Designing a minibinder against the ribonuclease P protein component of Anaplasma

A small hydrophobic patch of β-sheet, bordered by serines and flanked by arginines and lysines, poses an awkward chemical problem. A binder has to cover the patch while compensating the nearby polar groups for the water they lose. That was the task for a 68-residue minibinder against the ribonuclease P protein component from Anaplasma. All structures and binding outcomes here were computed, not measured.

Target sequence: MRLRGVVTLKKRREFSHARFSGRSASSGGLLLQAVEDPAGPSGSAGLVRVGFTVSKKSGNSVVRNRIRRRLRVVAQDVISASAARGFCYVFVSSSRLSYAKVSDLRSSLVSCLKRLKLYTPASD

Starting binder: QPPPTEEEAETARFWLELAADNGSELAAEALRLAAAAGSRMGRMLVYFYDPILGRGPVAKYLDFEEDQ

The two are predicted to dock like this:
Amino acid sequence: MRLRGVVTLKKRREFSHARFSGRSASSGGLLLQAVEDPAGPSGSAGLVRVGFTVSKKSGNSVVRNRIRRRLRVVAQDVISASAARGFCYVFVSSSRLSYAKVSDLRSSLVSCLKRLKLYTPASD
Amino acid sequence: QPPPTEEEAETARFWLELAADNGSELAAEALRLAAAAGSRMGRMLVYFYDPILGRGPVAKYLDFEEDQ
């Protein structure tokens, strides 16, 4: 399924780069990693690049796919509108996200972006 | 040595919880000890996390499905 307003990371190396060379913040069972995008803010046609990692122990495949779907919704809603350009963002989930409402995830993501000083709500 | 920030302690807790969920007994014990530590909780979380946790005894428990 394609995400509107963002582009997904494709390579394992990109996930490792965000984890070990980026900055991170956590809230409510969500950890957000951010690293400068080597392609810069104009790369990927100006779209922000995002990745998702879900713990293999968060549940069976149905549960893990539900977590991914919820994270994708939240990313489309918040990253495209309110996240600084020129960065790659990776969402890391814990088992606590199995029970999180979408509204809770949205709040957690905004909190993470604010702590990283990457929250840029649109005044377009 | 200065105490960790709340942000550092939260990050350490996240990774330890994830490792424990993935079967690390060391991470689970670290979380139990930190929960009992009162004002030292943050220091204990960061001690067990260590920035090289990806290379330490809990690293094999931090395995993910990366969405491509």
């Amino acid at each position: 399924m394609r995400l509107r307003g963002v582009v997904t990371l494709k390579k394992r190396r990109e996930f490792s780069h965000a984890r070990f060379s980026g900055r991170s913040a956590s809230s409510g069972g969500l950890l957000l990693q951010a690293v400068e995008d080597p392609a810069g803010p104009s790369g990927s046609a100006g779209l922000v690049r995002v990745g998702f990692t879900v713990s293999k122990k968060s549940g069976n495949s149905v549960v893990r796919n539900r977590i991914r779907r919820r994270l994708r919704v939240v990313a489309q809603d918040v990253i495209s509108a309110s996240a600084a350009r020129g960065f790659c963002y990776v969402f890391v989930s814990s088992s606590r996200l199995s029970y999180a409402k979408v509204s809770d995830l949205r709040s957690s993501l905004v909190s993470c972006l604010k702590r990283l000083k990457l929250y840029t709500p649109a005044s377009d | 040595q200065p105490p960790p920030t709340e942000e550092e302690a939260e990050t350490a807790r996240f990774w330890l919880e994830l490792a424990a969920d993935n079967g690390s007994e060391l991470a689970a014990e670290a979380l139990r000890l930190a929960a009992a530590a009162g004002s030292r909780m943050g220091r204990m979380l960061v001690y067990f996390y260590d920035p090289i946790l990806g290379r330490g005894p809990v690293a094999k428990y931090l395995d993910f499905e990366e969405d491509q």

In the starting model, Phe14 and Trp15 on the binder's first helix covered target Leu31 and Val92. The binder's short strand and acidic tail ran beside target Phe52 to Lys56 and formed salt bridges with the surrounding basic residues.

1. Glu10→Asp, Asn22→Ile and Glu65→Asp were together predicted to be tolerated, without benefit, so the starting design stayed. On the first helix, Asp10 lost the salt bridge to target Arg115, and Ile22 lost the hydrogen bond to target Ser55. In the tail, Asp65 still touched target Lys56 but gave up backbone pairing with target Val54 and salt bridges to target Arg64 and Arg68. The contacts did not explain why these losses cost so little.

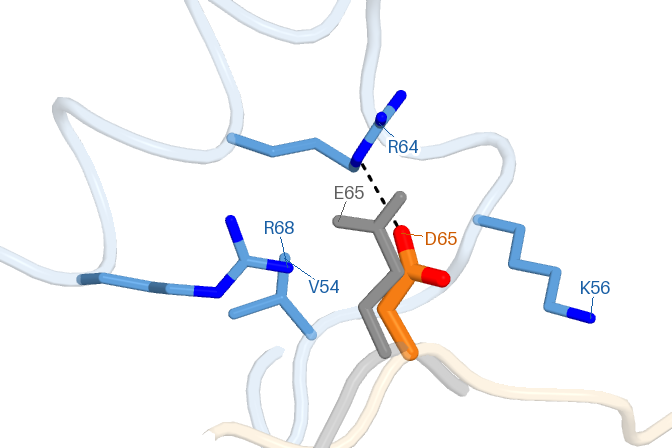
Glu65→Asp near target Val54, Lys56, Arg64 and Arg68, with the old side chain in gray, the new one in orange and target residues in blue. These views use one predicted model apiece and draw its polar contacts as dashes; the text follows the consensus of the predictions, so the two can differ.

2. Glu65→Asp alone was also predicted to be neutral and was not kept. The shorter acid lost the glutamate's contacts and only grazed target Arg12, while binder Asp67 lost its backbone pairing with target Phe52. New contacts, from binder Glu7 to target Arg115 and from the binder's Leu62 backbone to target Arg19, may have compensated.

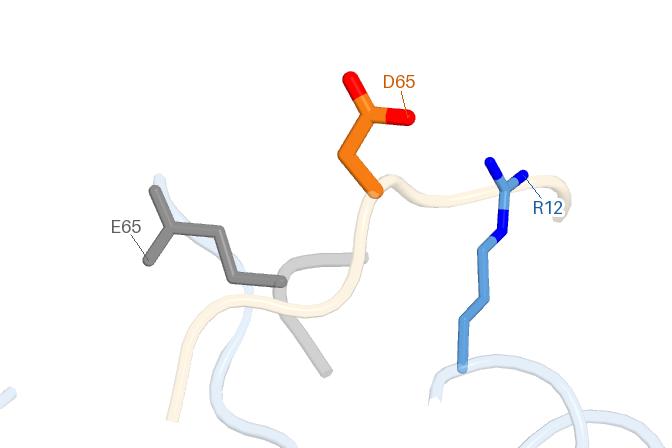
Glu65→Asp and target Arg12, with the old binder superimposed on the new pose.

3. Leu62→Tyr, in the binder's strand, left the modelled interface about as good as before and was not retained. The ring rested against target Arg19, which leucine had hardly reached, and binder Glu7 met target Arg115. Binder Trp15, however, lost contact with target Val92, so the changes may have cancelled out.

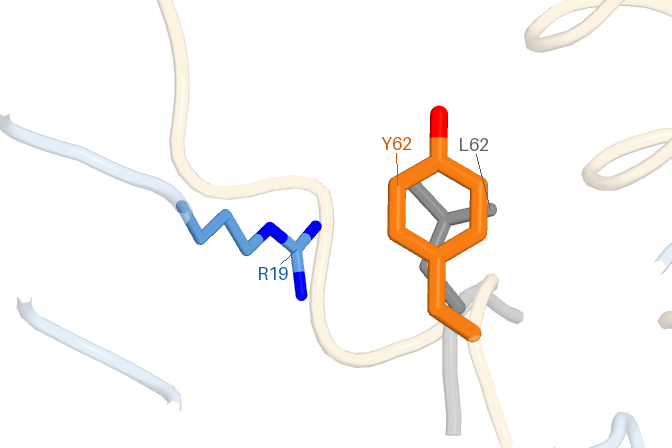
Leu62→Tyr beside target Arg19.

4. With Trp15→Tyr, Asp21→Glu and Phe64→Tyr, the modelled interface improved, and this became the best design so far. On the first helix, Tyr15 stayed against target Leu31 and added a hydrogen bond to target Gln33, while the longer Glu21 bonded to the backbone of target Ser95 as well as its side chain. In the strand, Tyr64 kept target Thr53 but left target Ser55 and Val92. The added hydrogen bonds plausibly suited the patch's polar rim, though no single substitution could be credited.

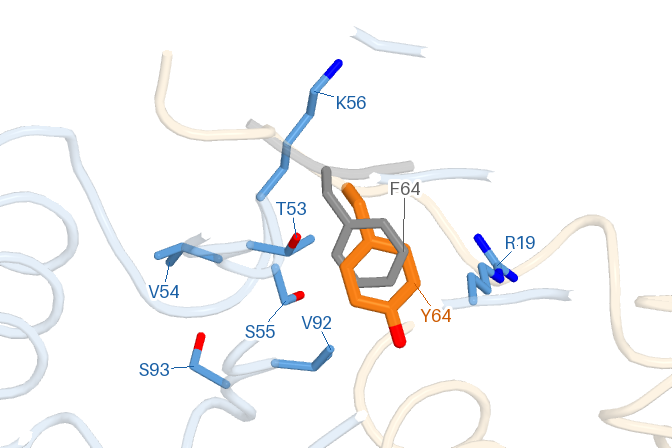
Phe64→Tyr among target residues including Arg19, Thr53, Ser55 and Val92.

5. Ala59→Asp, in the binder's third helix, was predicted to be highly advantageous and was carried forward. Neither residue made a lasting target contact, so direct contacts did not explain the gain. Extra negative charge may have suited the basic surface, or altered how the helix led into the strand. In this design the strand and tail lay two residues out of their starting register: binder Leu62 covered target Thr53 and Val92, as Phe64 once had, and binder Glu65 replaced Asp67 opposite target Phe52.

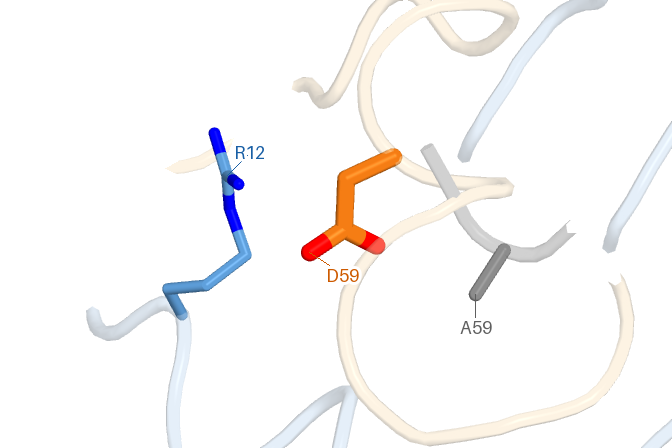
Ala59→Asp and target Arg12, with the old binder superimposed on the new pose.

6. Leu62→Phe was predicted to destabilize the complex severely and was rejected. The ring kept contact with target Thr53 but not Val92, and binder Leu18, Glu21 and Asn22 lost contacts at target Ser55 and Lys57. Tyrosine had been tolerated here in trial 3, when position 62 scarcely met the target. Once seated against the sheet, the position probably had less room for a ring.

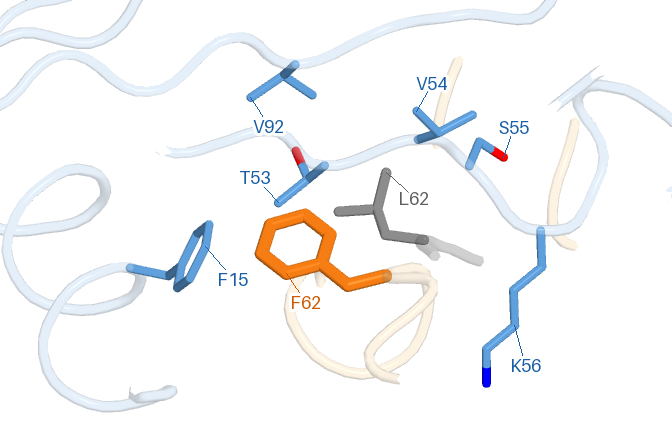
Leu62→Phe with target Phe15, Thr53 to Lys56, and Val92.

7. After Thr11→Ser, Glu21→Gln and Glu65→Leu, the modelled interface deteriorated sharply, and the set was dropped. The variant could not be placed reliably, leaving only the old contacts to interpret. Binder Thr11 had bonded to target Ser24 and touched target Leu31, Glu21 had bonded to target Ser55 and Ser95, and Glu65 had formed a salt bridge with target Arg72. Removing two acids beside a basic surface was a plausible cause, but the lost threonine methyl could also have mattered.

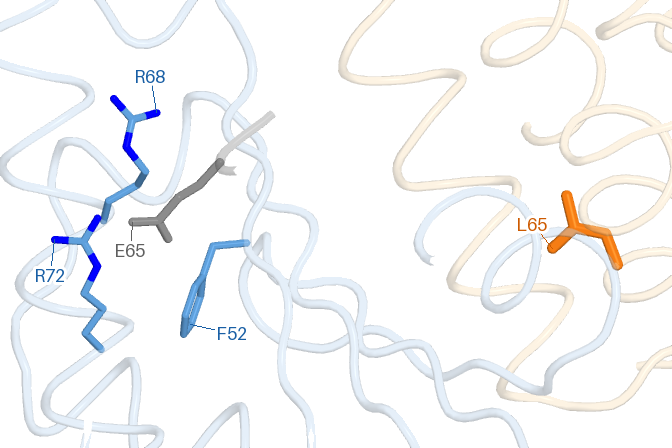
Glu65→Leu with target Phe52, Arg68 and Arg72.

8. Leu18→His, on the first helix, was predicted to be very damaging and was discarded. Leucine had lain against target Ser55, whereas histidine touched target Ser94 and hydrogen-bonded to target Ser95. The binder shifted, and its Glu21 lost target Ser55 and Lys57. New hydrogen bonds apparently could not make up for disturbing the helix's seating.

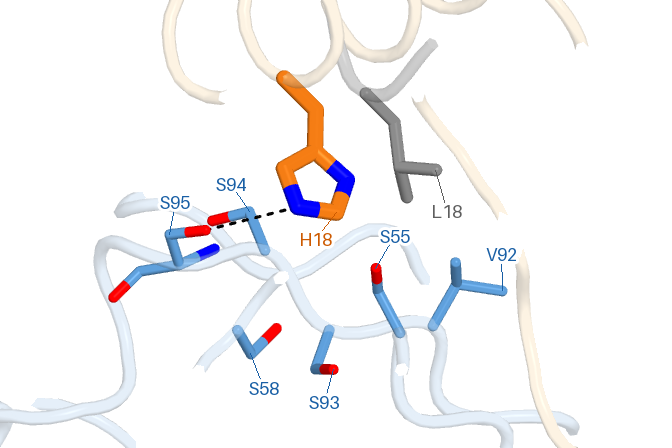
Leu18→His with target Ser55, Ser58 and Val92 to Ser95.

9. Tyr64→Phe, Glu65→Asp and Glu66→Tyr were predicted to destabilize the complex greatly, and none was kept. The strand slid back toward its starting register, with Phe64 over target Val92 and Asp65 paired with target Val54 instead of Phe52. Tyr66 touched target Arg12 and Phe15 but could not preserve the salt bridge to that arginine. Binder Glu21 also lost contacts. Asp65 had been tolerated in the starting design, so either its companions or the changed background probably made the difference.

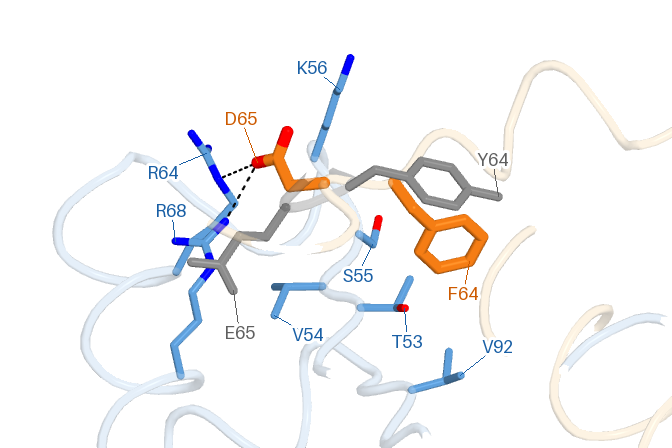
Tyr64→Phe and Glu65→Asp with target Thr53 to Lys56, Arg64, Arg68 and Val92.

10. Glu21→Asp, Ser24→Asp and Met41→Arg were predicted to be tolerated, leaving the best design so far unchanged. Asp21 still reached target Lys57 and the target's Ser95 side chain, though it lost the bond to target Ser55. Binder positions 24, in a loop, and 41, in the third helix, had no persistent target contact before or after. A shorter acid at 21 seemed adequate in this combination.

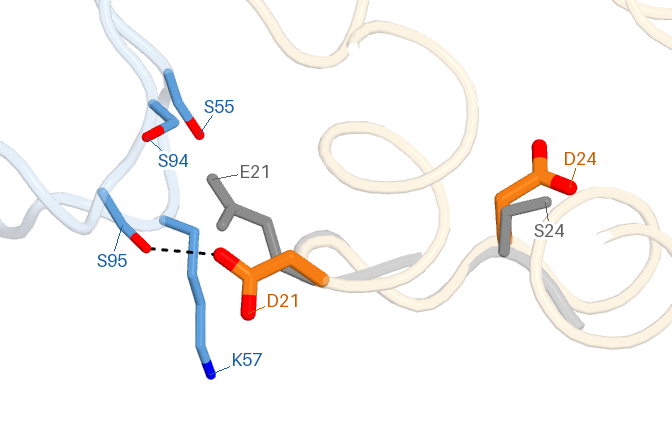
Glu21→Asp and Ser24→Asp with target Ser55, Lys57, Ser94 and Ser95.

11. Leu26→Glu and Leu53→Tyr were predicted to stabilize the complex, and both entered the best design so far. These positions, in the binder's second and third helices, made no consistent target contact in either form, so contacts offered no direct explanation. Added negative charge or an effect on the binder's own fold might have contributed, but the substitutions were not tested separately.

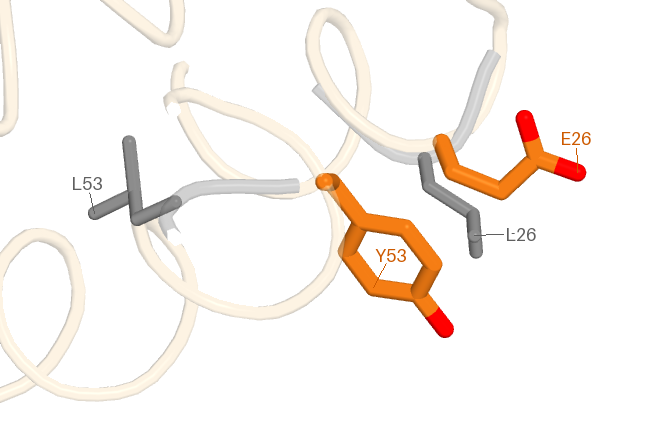
Leu53→Tyr and Leu26→Glu, with no target residue near enough to draw.

12. Phe14→His, Leu62→Ile and Glu65→Gln made the modelled interface deteriorate badly and were rejected. No dependable bound arrangement emerged. Binder Phe14 had covered the patch around target Gly29, Leu30, Leu31 and Val92, which a smaller, polar histidine would probably suit less well. Isoleucine also changed the shape facing target Thr53, and glutamine removed the charge facing target Arg72, so the cause could not be isolated.

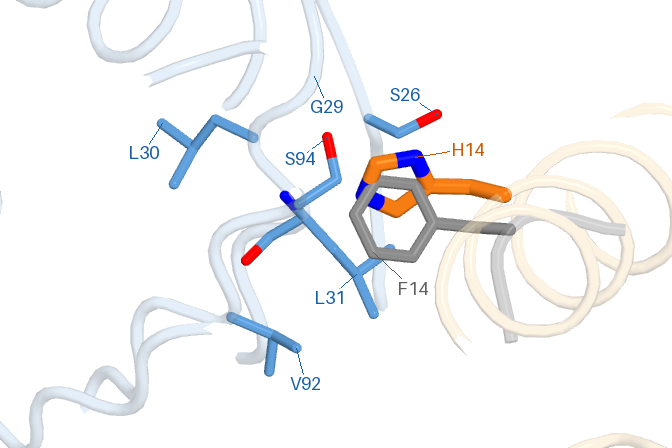
Phe14→His with target Ser26, Gly29, Leu30, Leu31, Val92 and Ser94.

13. Glu21→Ile with Gln68→Glu was predicted to be severely damaging and was not adopted. The variant's placement was too uncertain to read contacts from. The binder's terminal Gln68 had had no regular partner, whereas Glu21 had hydrogen-bonded to target Ser55 and Ser95. An isoleucine side chain cannot make such bonds, which made it the likelier, though unproven, cause.

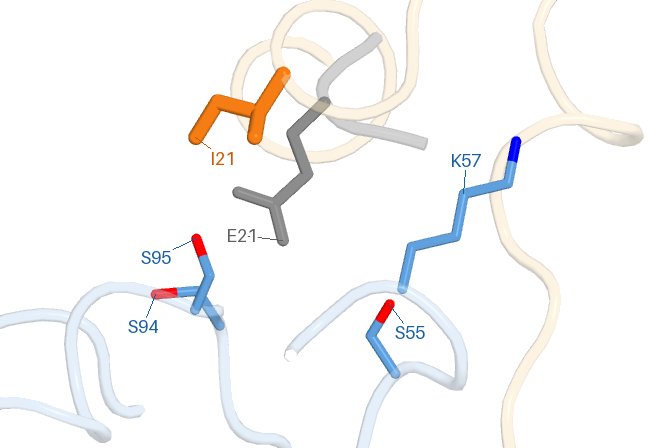
Glu21→Ile with target Ser55, Lys57, Ser94 and Ser95.

14. Glu7→Leu, Tyr61→Asp and Glu65→Leu were predicted to destabilize the complex and were set aside. On the first helix, Leu7 exchanged a hydrogen bond to the target's Ser24 backbone for contact with target Ala25. Asp61 preserved the backbone pairing with target Lys56. Leu65 stayed against target Arg68 but lost target Phe52 and Arg72. Replacing acids with hydrocarbon probably cost more than the new contacts returned.

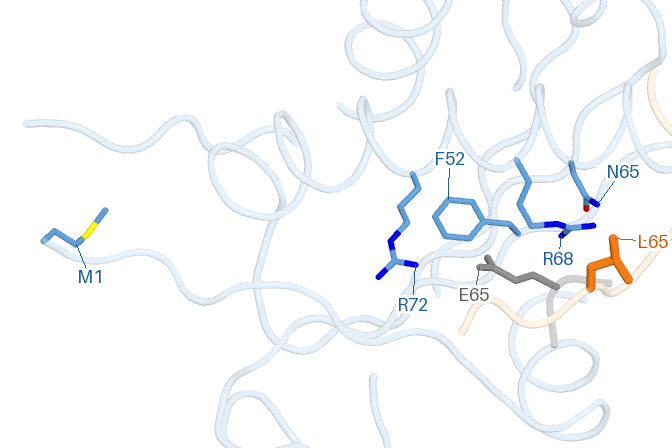
Glu65→Leu with target Met1, Phe52, Asn65, Arg68 and Arg72.

15. Met41→Arg alone was predicted to be neutral and was not taken forward. Neither side chain engaged the target steadily from the third helix, consistent with trial 10. Adding positive charge there carried no evident penalty, suggesting that net charge alone did not govern the outcomes.

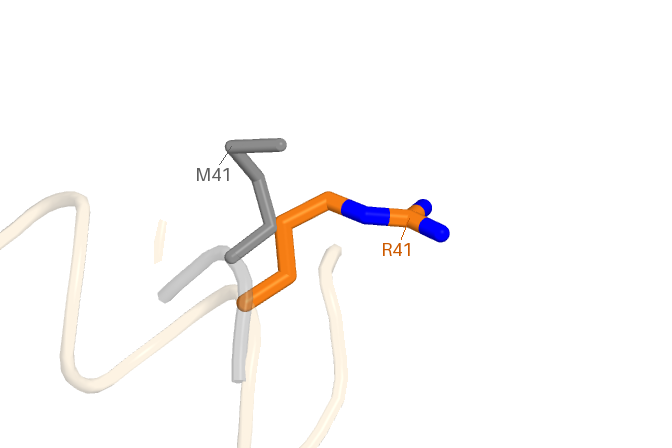
Met41→Arg, with no target residue near enough to draw.

16. With Leu18→Phe, the modelled interface deteriorated drastically, so leucine stayed. It had fitted against target Ser55 and Ser94, while the variant had no trustworthy placement. Taken with histidine in trial 8, this suggested that the space suited an aliphatic side chain better than a rigid ring, polar or not.

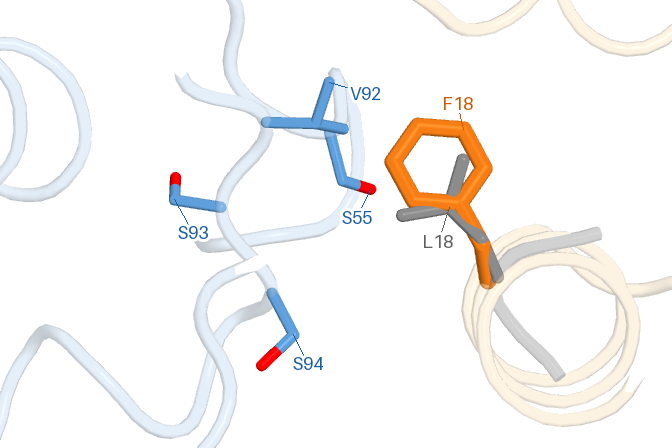
Leu18→Phe with target Ser55, Val92, Ser93 and Ser94.

17. Glu21→Lys and Asp63→Glu were predicted to be highly damaging and were discarded. In the strand, Glu63 retained the backbone pairing with target Val54 and the salt bridges to target Arg64 and Arg68. Lys21 lost the glutamate's hydrogen bonds and merely brushed target Lys57 and Ser95. Reversing a charge beside a target lysine was the more plausible cause, although it was not tested alone.

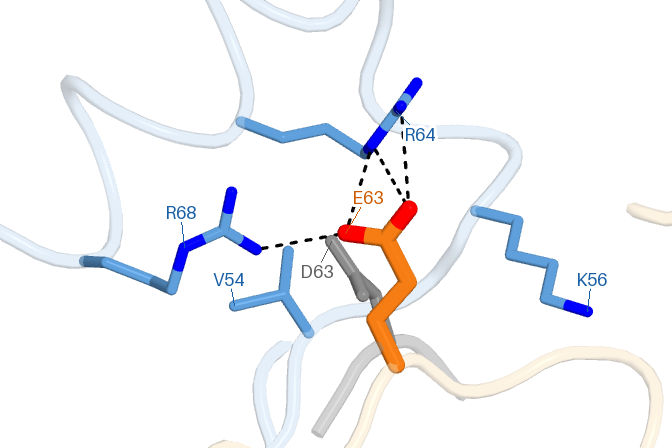
Asp63→Glu with target Val54, Lys56, Arg64 and Arg68.

18. Asp63→Gln and Tyr64→Asp, both in the strand, were predicted to destabilize the complex and were not kept. Gln63 still paired with target Val54, but traded salt bridges to target Arg64 and Arg68 for a hydrogen bond to the latter. Asp64 gained a salt bridge to target Arg19 but lost the ring's contact with target Arg12. Meanwhile binder Asp59 lost its own bridge to target Arg19, so the new acid may simply have displaced an existing partner.

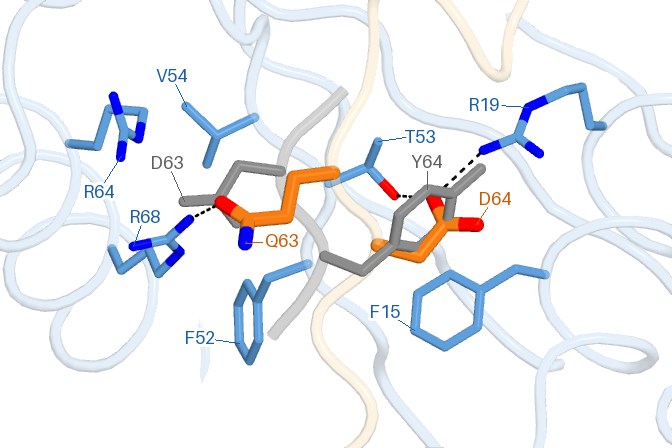
Asp63→Gln and Tyr64→Asp among target residues including Phe15, Arg19, Thr53, Val54, Arg64 and Arg68.

The best design overall came from trial 11 and carried Trp15→Tyr, Asp21→Glu, Leu26→Glu, Leu53→Tyr, Ala59→Asp and Phe64→Tyr. Its interface was modelled with confidence and was predicted to be far better than the starting one.

Final binder: QPPPTEEEAETARFYLELAAENGSEEAAEALRLAAAAGSRMGRMLVYFYDPIYGRGPVDKYLDYEEDQ

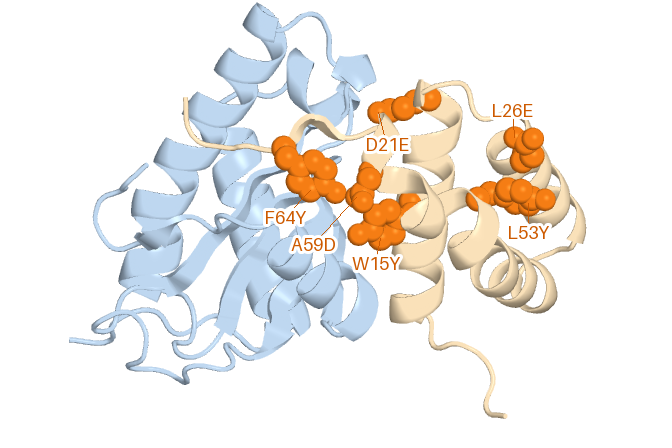
The final complex, with the target in pale blue, the binder in pale orange and side chains that differ from the start as orange spheres.

On the binder's first helix, the predictions favored a hydrophobic centre with polar edges: Phe14 over target Leu31 and Val92, leucine at 18, Tyr15 reaching target Gln33, and an acid at 21 beside target Lys57 and Ser95. In the strand and tail, they favored backbone pairing with target Phe52 and Val54, supported by alternating side chains. Binder Leu62 and Tyr64 lay against target Thr53, while Asp63 and Glu65 met target Arg64, Arg68 and Arg72. Binder Asp59, which bridged to target Arg19 in the final model, was strongly favored, and the Glu26 and Tyr53 pair helped without steady contact.

The predictions argued most directly against rings at binder position 18, and against phenylalanine at 62 once that position lay on the sheet. With less certainty, because the substitutions came in groups, they also disfavored histidine at 14, aspartate at 64, and losing the acid at 21, 63 or 65.